Scientist: The target is large ribosomal subunit protein bL9, and the binder is an antibody Fv with a heavy chain (H:) and a light chain (L:), each numbered sequentially from its first residue.

Target: MKVILQEDIENLGFEYEVVNVKPGYARNFLIPQKKAKLAIPANMEELNQILDERKEIEEAAIAKANAIVESMQGLEITILAKVGEGDKLFGSINNIDLTKYLNKNGVEVERKHVQILGKNIKRLGHYHGLVKPHRDVEYEFTFDVVPE

Starting binder: VH: DVQLQESGPSLVKPSQTLSLTCSVTGDSISVYRLSWIRKFPGNRLEYMGYVFQSGFTLYNPSLKSRISITRDTSKNQYYLDLNSVTTEDTATYYCANEQQDYWGQGTLVTVSA VL: DIVLTQSPATLSVTPGNSVSLSCRASQSLERLIHWYQQKSHESPRLLIKYKYTRMSGIPSRFSGSGSGTDFTLSINSVETEDFGMYFCQQNYQSVPTFGGGTKLEIK

Here is the predicted structure of the unmutated complex.
């Protein structure tokens, strides 16, 4: 079932994005709570008018998102971590920690747009991240967690 | 463009140490994470290990303690040492930053008495 | 270890036809699966990274898809230059693993 999101929904999509969801999720949660609308022709025409009116704002948002991705080019992403026993970290590293590291290195990105791909980071190693500051702009990158 | 080139012996006797060098040349793009990958007869690929930009190394557990990967950043060279080789270590050896699609040409190393 | 099972082991195709190469993982990989091509006497070449993303210079006839544990490399209208070995690779683990490969050959 295709629906038009009326707000940003984590792990599903951004406001005004058309997404495919299970019918029960749409009918029993998203639509009743006004988080989404059915992607019927009338609602799609309304969406298109909204997107046309927001064109300059949307272009600026995409430009800002591309600038974020550009600030990551050539950036060597290495996180120093305290180790306990063997290669096990004293703590763990999550997207909040990764965002702080990115911000410290001149990447102006919000935590909600930063995701760690793969399993939780509890050991030294090579890991993967995703920055998605806009629904049409995403960037996969690698980073390393090495001993202090 | 970045270029990788493996060098070393093409024939190694069993029980000896296989030693290879990866030389990195090119323009402003540098390989800062380097992997050693081998291809066995029969086309099976195996990650041997890699060295991070920091110098930290990660090895395939199947090679246990007989592998060592080192580097000399002043020479833009990376080194592979594989101890106590057997005929089962016969393979084509590559140095690579495979995620950025930089590969050496590969060098066939035969382990034979 | 995460096991990648590629099928078929060999795929014979007439140029111009389309094919799909399968890679199945022993656990979910999210988008942490990548596809390599290796032609005879050449080094491997990265085709697609992170399930979907074609590398620069890779023709649009190559595409990746899949979810969970089931992944596919599709080649629309195979050309004679496409024959060779194809490997999937996961780097969900710290030490990556490769699938056993699919040989794409002329029928």
């Amino acid at each position: 079932m295709k629906v038009i999101l009326q707000e940003d929904i984590e792990n599903l999509g951004f406001e005004y994005e058309v997404v495919n969801v299970k019918p029960g999720y749409a009918r029993n949660f998203l639509i009743p709570q006004k988080k989404a609308k059915l992607a019927i022709p009338a609602n799609m025409e309304e969406l298109n008018q909204i997107l046309d009116e927001r064109k300059e704002i949307e272009e600026a948002a995409i430009a800002k998102a591309n600038a974020i991705v550009e600030s990551m080019q050539g950036l060597e992403i290495t996180i120093l971590a305290k180790v306990g026993e063997g290669d096990k970290l004293f703590g763990s590293i999550n997207n909040i920690d990764l965002t702080k590291y990115l911000n410290k290195n001149g990447v102006e990105v919000e935590r909600k747009h930063v995701q760690i791909l793969g399993k939780n980071i509890k050991r030294l190693g090579h890991y993967h991240g995703l920055v998605k500051p806009h629904r049409d702009v995403e960037y996969e990158f690698t980073f390393d967690v090495v001993p202090e | 463009d970045v270029q990788l080139q493996e060098s070393g012996p093409s024939l190694v006797k069993p029980s000896q140490t296989l030693s290879l060098t990866c030389s990195v040349t090119g323009d402003s793009i540098s390989v800062y994470r380097l992997s050693w990958i081998r291809k066995f007869p029969g086309n099976r690929l195996e990650y041997m290990g890699y060295v991070f930009q920091s110098g930290f190394t990660l090895y395939n557990p199947s090679l246990k303690s007989r592998i060592s990967i080192t580097r000399d950043t002043s020479k833009n060279q990376y080194y592979l040492d594989l101890n106590s080789v057997t005929t089962e270590d016969t393979a084509t050896y590559y140095c690579a930053n495979e995620q950025q699609d930089y590969w050496g040409q590969g060098t066939l190393v035969t382990v034979s008495a | 270890d995460i096991v990648l099972t590629q099928s078929p082991a060999t795929l014979s195709v007439t140029p111009g036809n389309s094919v799909s190469l399968s890679c199945r993982a022993s656990q979910s990989l999210e988008r942490l699966i990548h596809w390599y091509q290796q032609k005879s006497h050449e080094s491997p070449r990265l085709l697609i990274k992170y399930k979907y993303t074609r590398m620069s210079g890779i023709p649009s006839r190559f595409s990746g898809s899949g979810s969970g544990t089931d992944f596919t490399l599709s080649i629309n209208s195979v050309e004679t230059e496409d024959f060779g070995m194809y490997f999937c690779q996961q780097n969900y683990q710290s030490v990556p693993t490769f699938g056993g490969g699919t040989k794409l050959e002329i029928k």

Colleague: Structures and outcomes here are all computed: each verdict on binding rests on a model's estimate of the interface, not on a measurement.

Scientist: Then take L:Y50K, in CDR-L2. I wonder if you could help me understand its effect on how well the binder recognises the target.

Colleague: Recognition is predicted to suffer badly, so the parent sequence stays. L:Tyr50 hydrogen-bonds to the target's His128 and packs on His128 and Glu140. With lysine, the model finds no placement it can trust. Probably the loss of the aromatic ring matters, since lysine's charge alone doesn't replace that flat contact with His128.

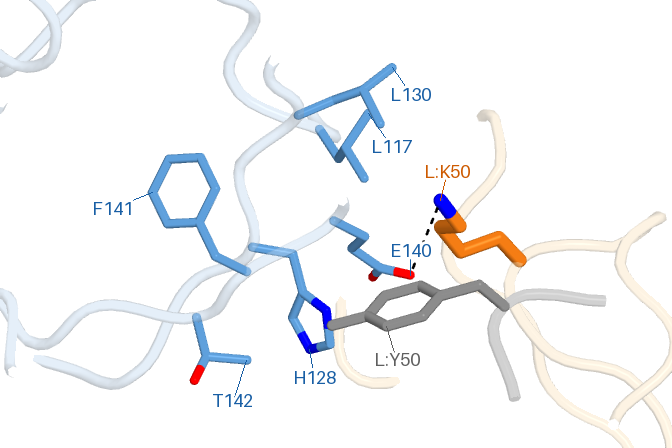
Close-up of L:Y50K near target residues His128 and Glu140, with the old side chain gray, the new one orange and the target's residues blue. Each close-up shows one of several predicted models, with close polar atoms joined by dashes; the text goes by what most predictions agree on, which may be fewer bonds.

Scientist: Describe how the mutant with H:S54E (CDR-H2), L:E30Y (CDR-L1) and L:Y50F binds compared with the parent sequence.

Colleague: It is predicted to bind far more weakly, and nothing carries forward. In the parent, H:Ser54 packs on Val146, the L:Glu30 side chain hydrogen-bonds to the backbone of Gly118, and L:Tyr50 holds His128. None of the three new residues gets a reliable placement. Phenylalanine keeps the ring but lacks the hydroxyl, which may contribute; the three edits can't be separated.

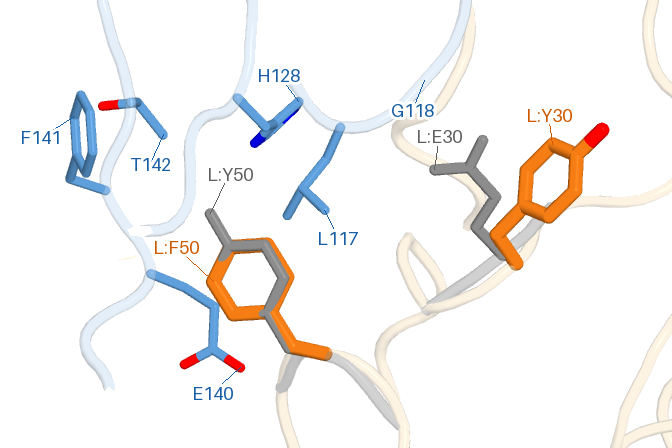
Close-up of L:Y50F and L:E30Y, laid onto the earlier design's pose, near target residues Gly118, His128 and Glu140.

Scientist: I'd welcome your opinion on whether L:Q93D, in CDR-L3, pushes the affinity up or down.

Colleague: Up, by prediction, and this mutant becomes the parent sequence. L:Gln93 has no steady contact with the target, whereas L:Asp93 forms a salt bridge with the target's Lys119. The likely reason is simple charge pairing. Next door, the L:Ser94 side chain also gains a hydrogen bond to the backbone of His126.

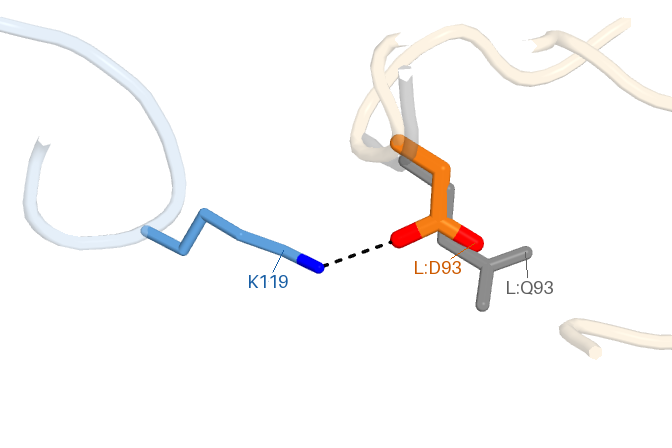
Close-up of L:Q93D near target residue Lys119.

Scientist: With L:Asp93 in place, does the mutant with H:F52L, H:S54L and L:E30D still hold onto the target as well as before?

Colleague: No, it is predicted to hold on less well, so the parent stays. H:Leu52 keeps Gly125 and Asp144 but loses Val146, which H:Leu54 now covers. H:Phe56, also in CDR-H2, leaves Val146 and Pro147, and L:Asp30 no longer reaches Gly118, perhaps because its side chain is shorter than glutamate's. Which edit does the harm is unresolved.

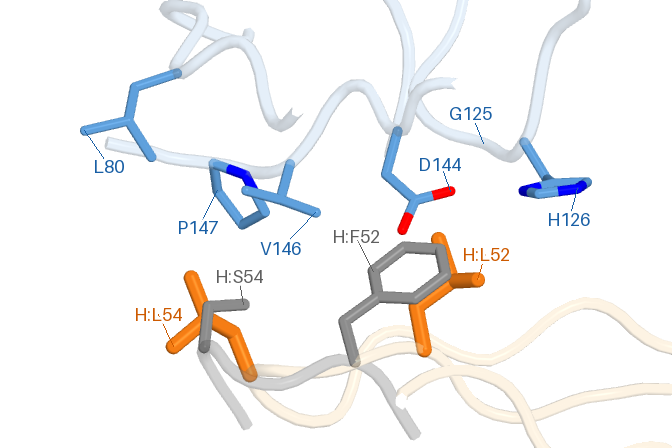
Close-up of H:F52L and H:S54L near target residues Gly125, Asp144 and Val146.

Scientist: Predict the direction in which L:M55V, in CDR-L2, shifts affinity for the target.

Colleague: Neither direction; the predicted affinity is about unchanged, and the parent is kept. Neither methionine nor valine makes a steady contact with the target, so a swap between two hydrophobic side chains here plausibly has little to act on.

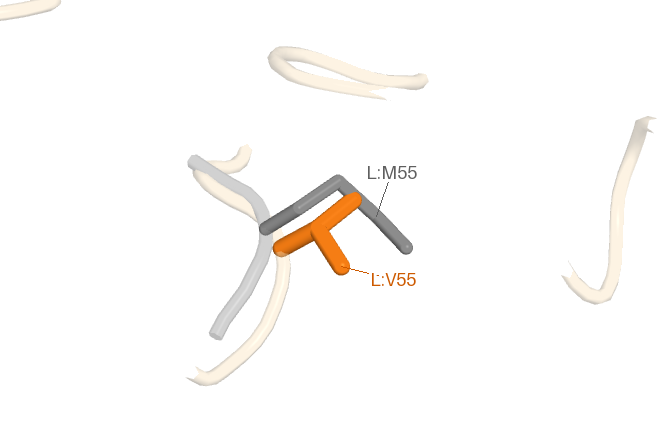
Close-up of L:M55V, with no target residue close enough to be drawn.

Scientist: What do H:R33V (CDR-H1), H:F52A and L:D93E together do to recognition of the target?

Colleague: Recognition looks essentially the same in the predictions, and the parent stays. H:Arg33 packs on His126 and H:Phe52 on Gly125, Asp144 and Val146; valine and alanine keep only slight contact there. L:Glu93, however, keeps the salt bridge to Lys119, as expected of another acid, and H:Phe56 gains contact with Gly125. Whether these offset the losses isn't something the contacts can show.

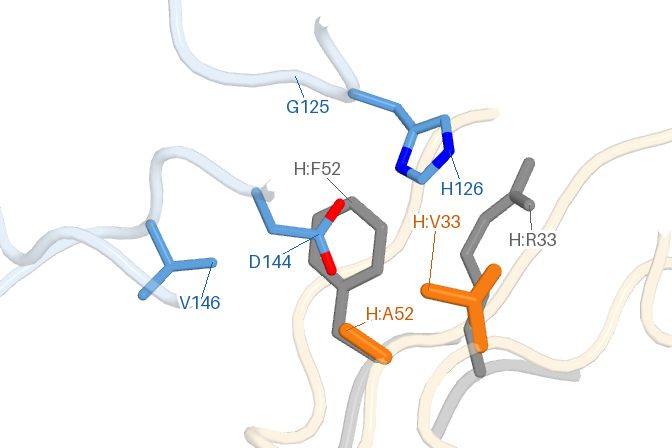
Close-up of H:F52A and H:R33V near target residues Gly125, His126, Asp144 and Val146.

Scientist: How does the mutant with H:Y50F (CDR-H2), H:F52L and L:Y50L bind compared with the parent sequence?

Colleague: Much more weakly, the model predicts, so it is dropped. H:Phe50 has only slight contact with His126, where H:Tyr50 packs firmly. H:Leu52 retains Asp144 alone. L:Leu50 still touches Glu140 but loses both the hydrogen bond and the packing on His128; leucine has neither hydroxyl nor ring, a plausible part of the trouble. H:Phe56 also leaves Val146 and Pro147. The blame stays shared.

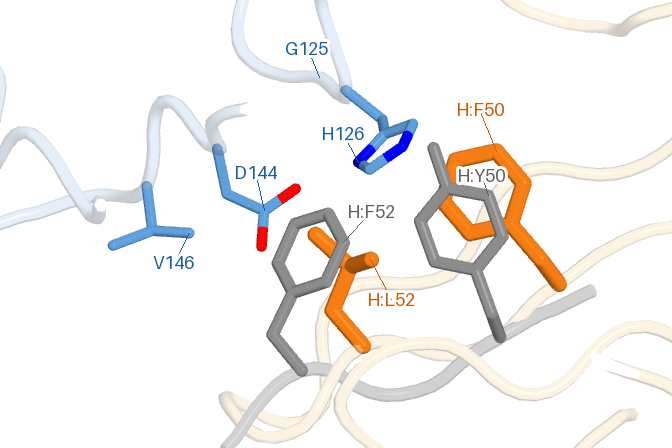
Close-up of H:F52L and H:Y50F near target residues Gly125, His126, Asp144 and Val146.

Scientist: And H:S54H, L:Y50I and L:D93L: do they push the affinity up or down?

Colleague: Down, and by a large predicted margin; the parent stays. None of the new side chains is placed reliably. What the parent has at these sites is a slight touch of H:Ser54 on Val146, the L:Tyr50 contacts with His128 and Glu140, and the L:Asp93 salt bridge. Leucine can't pair with Lys119's charge, which may be one cause among three.

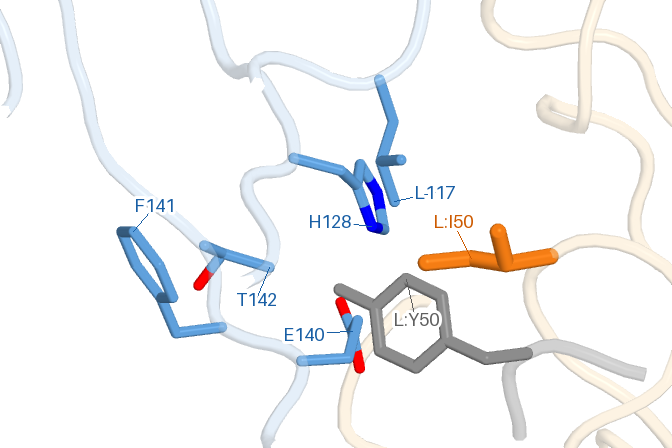
Close-up of L:Y50I near target residues His128 and Glu140.

Scientist: Does the H:F56G mutant, changed in CDR-H2, hold onto the target as well as before?

Colleague: No, less well by prediction, and the parent is retained. H:Phe56 packs on Leu124, Val146 and Pro147, a greasy patch of the target. Glycine has no side chain to cover it, the probable reason for the drop. Nearby, H:Phe52 loses Val146, while L:Asn91 and L:Ser94 lose hydrogen bonds to His128 and His126.

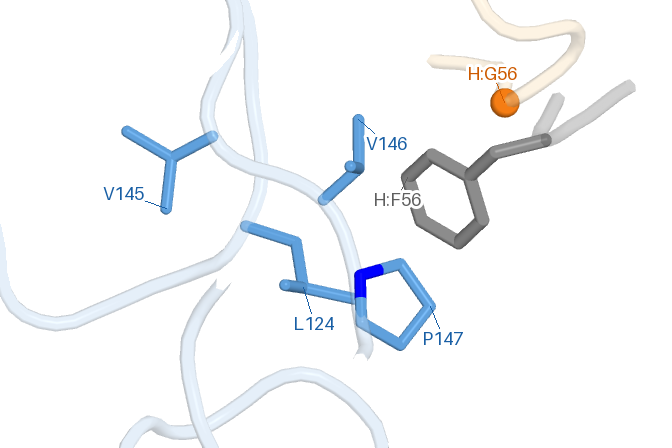
Close-up of H:F56G near target residues Leu124, Val146 and Pro147.

Scientist: In which direction do H:Y32E (CDR-H1), H:F52L and L:R31L (CDR-L1) shift affinity?

Colleague: Neither; affinity is predicted to stay about level, and the parent stays. That is surprising, because L:Leu31 keeps Leu117 but gives up L:Arg31's salt bridges with Glu138 and Glu140. H:Glu32 sits near the like-charged Glu76, yet hydrogen-bonds to Thr142. H:Leu52 packs on His126 and Asp144, and H:Tyr50 gains a hydrogen bond to the backbone of His126. Gains may balance losses, but the contacts don't prove it.

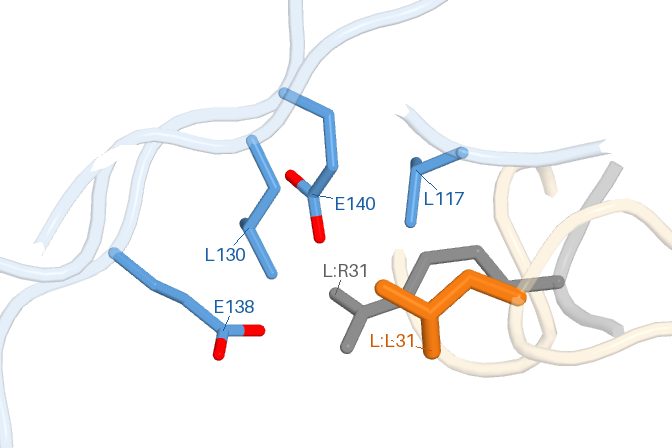
Close-up of L:R31L near target residues Leu117, Leu130, Glu138 and Glu140.

Scientist: I'd like to understand the effect of L:D93G on recognition.

Colleague: Recognition is predicted to suffer, so L:Asp93 stays in the parent. Glycine has no charge to pair with Lys119 and scarcely contacts it. L:Asn91 and L:Ser94 also lose hydrogen bonds to His128 and His126, although H:Arg33 gains one to His126. As a single edit, this supports the inference that the acid itself matters.

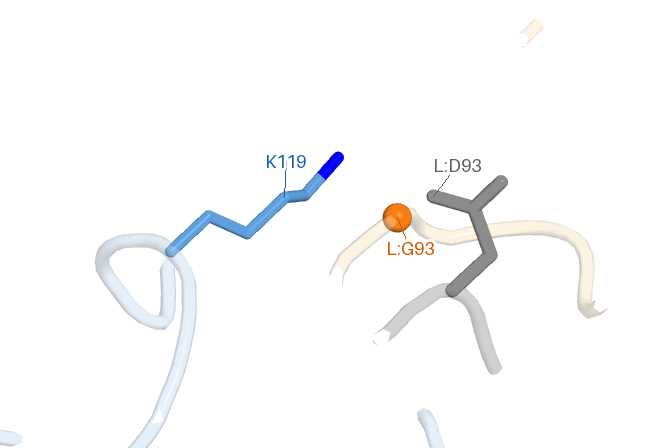
Close-up of L:D93G near target residue Lys119.

Scientist: Describe how the mutant with H:Q99N (CDR-H3), L:N91S and L:P96V (both CDR-L3) binds compared with the parent sequence.

Colleague: It is predicted to bind more tightly, and all three edits carry forward. H:Gln99 bonds and packs on His126; H:Asn99 hydrogen-bonds to Thr142 instead. L:Ser91 keeps a side-chain hydrogen bond to His128, as its polar hydroxyl allows, but loses the backbone one. L:Val96, like proline before it, has no steady contact. H:Arg33 gains a salt bridge with Asp144. No single edit can claim the gain.

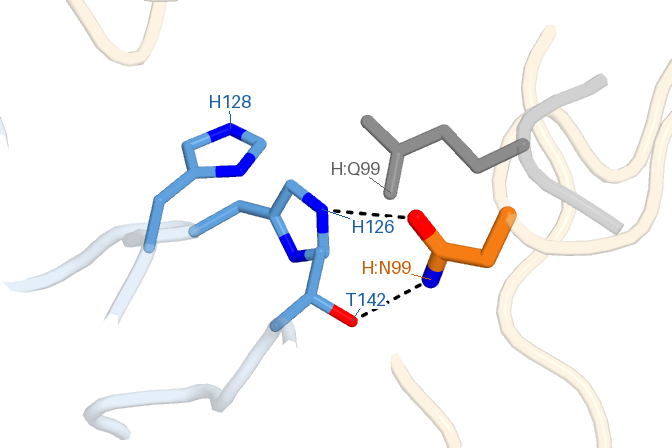
Close-up of H:Q99N near target residues His126, His128 and Thr142.

Scientist: On this new parent, does L:M55V push the affinity up or down?

Colleague: Neither, it seems; the prediction is again about level, and methionine stays. Position 55 still has no steady contact with the target. The H:Arg33 salt bridge with Asp144 disappears from the model, but with no visible cost.

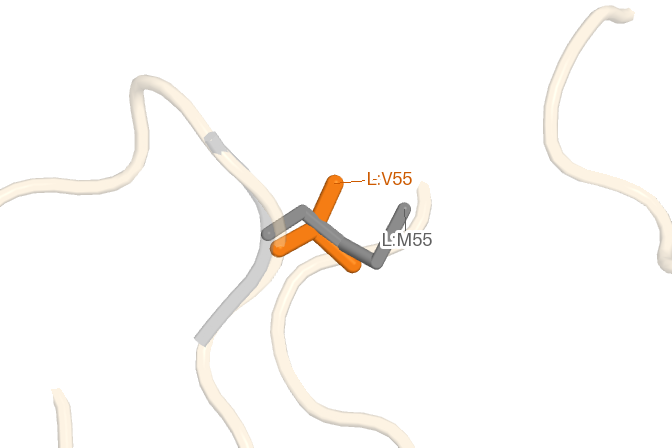
Close-up of L:M55V, with no target residue close enough to be drawn.

Scientist: Does the H:Q53R mutant, changed in CDR-H2, still hold onto the target as well as before?

Colleague: Yes, about as well, according to the model, so the parent is unchanged. H:Gln53 has slight contact with Glu76, and arginine packs on it more fully. Their charges are opposite, but no salt bridge appears, which may be why the extra contact brings little.

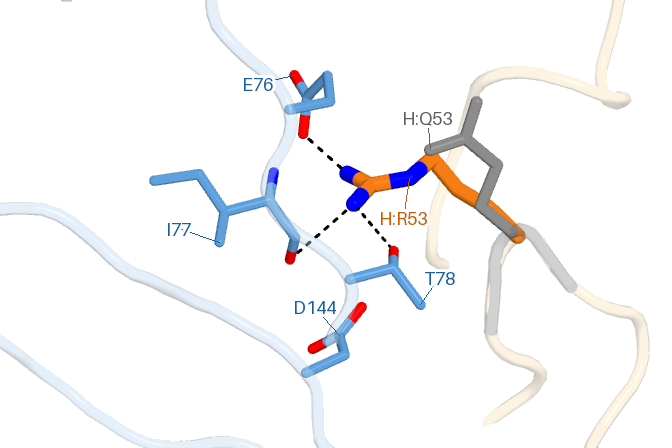
Close-up of H:Q53R near target residues Glu76 and Asp144.

Scientist: Predict which way L:S94L, in CDR-L3, shifts affinity.

Colleague: Neither way; affinity is expected to stay about the same, and serine is kept. L:Ser94 lightly touches Gly125, His126 and Tyr127. The larger leucine packs on Arg123, Gly125 and Tyr127, yet that added surface earns no predicted advantage, and the contacts don't say why.

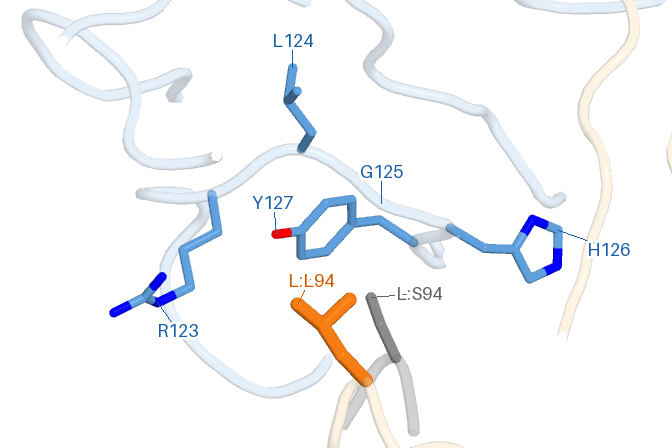
Close-up of L:S94L near target residues Arg123, Gly125, His126 and Tyr127.

Scientist: What does H:F52L, this time on its own, do to recognition?

Colleague: Recognition is predicted to improve, and leucine joins the parent sequence. H:Phe52 packs on Gly125, His126, Asp144 and Val146; H:Leu52 keeps only Asp144. Meanwhile L:Ser94 packs on Gly125 and His126, and the L:Ser91 backbone gains a hydrogen bond to His128. The H:Arg33 salt bridge and a backbone bond from L:Tyr92 to Lys119 are lost. Perhaps the smaller side chain lets neighbours settle better, but the contacts leave this open.

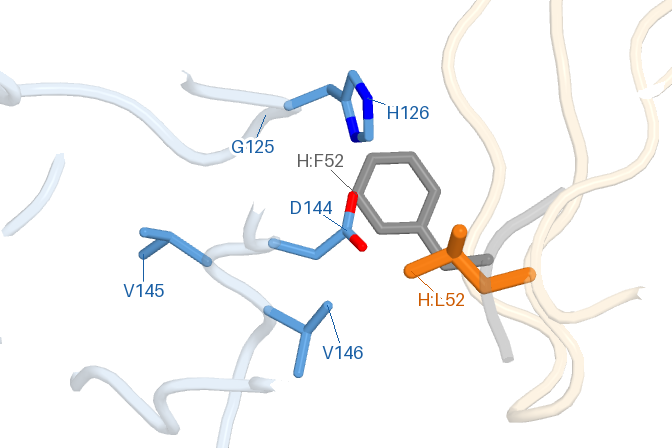
Close-up of H:F52L near target residues Gly125, His126, Asp144 and Val146.

Scientist: Where does that leave the best design?

Colleague: It is this last mutant, carrying H:F52L, H:Q99N, L:N91S, L:Q93D and L:P96V, and it is predicted to bind far better than the starting binder.

Final binder: VH: DVQLQESGPSLVKPSQTLSLTCSVTGDSISVYRLSWIRKFPGNRLEYMGYVLQSGFTLYNPSLKSRISITRDTSKNQYYLDLNSVTTEDTATYYCANENQDYWGQGTLVTVSA VL: DIVLTQSPATLSVTPGNSVSLSCRASQSLERLIHWYQQKSHESPRLLIKYKYTRMSGIPSRFSGSGSGTDFTLSINSVETEDFGMYFCQQSYDSVVTFGGGTKLEIK

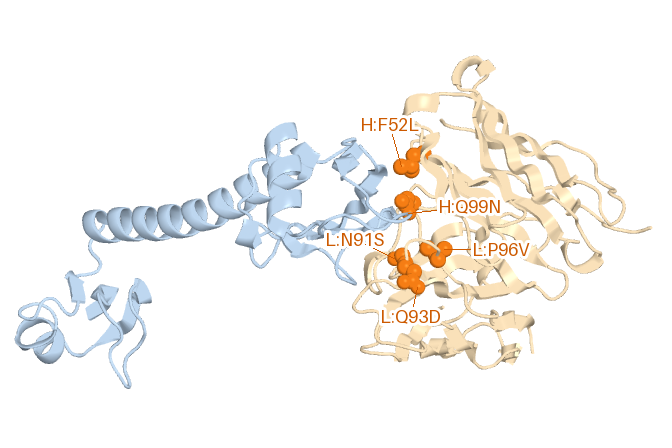
The whole final complex, target pale blue and binder pale orange, with the side chains that differ from the start as orange spheres.

Scientist: So what does this target want from a binder?

Colleague: The predictions favor a tyrosine at L:50, against His128 and Glu140. Lysine alone costs a great deal, and phenylalanine, leucine and isoleucine all appear in mutants that fall far behind, though with other edits. At L:93 they favor an acid facing Lys119: aspartate helps, glutamate keeps the salt bridge, and glycine loses ground. At H:56, a large aromatic suits the patch of Leu124, Val146 and Pro147, and glycine should be avoided.

Other lessons are softer. L:Glu30 reaches the backbone of Gly118, and both mutants that replace it do worse, but never by that edit alone. H:Tyr50 is best left alone for a similar reason. At H:52, leucine helps in the later parent, while its earlier results, always in company, are mixed. The salt bridges of L:Arg31 look useful, yet one combination does without them. H:53, L:55 and L:94 tolerate the single edits tried, so they are poor places to expect large gains.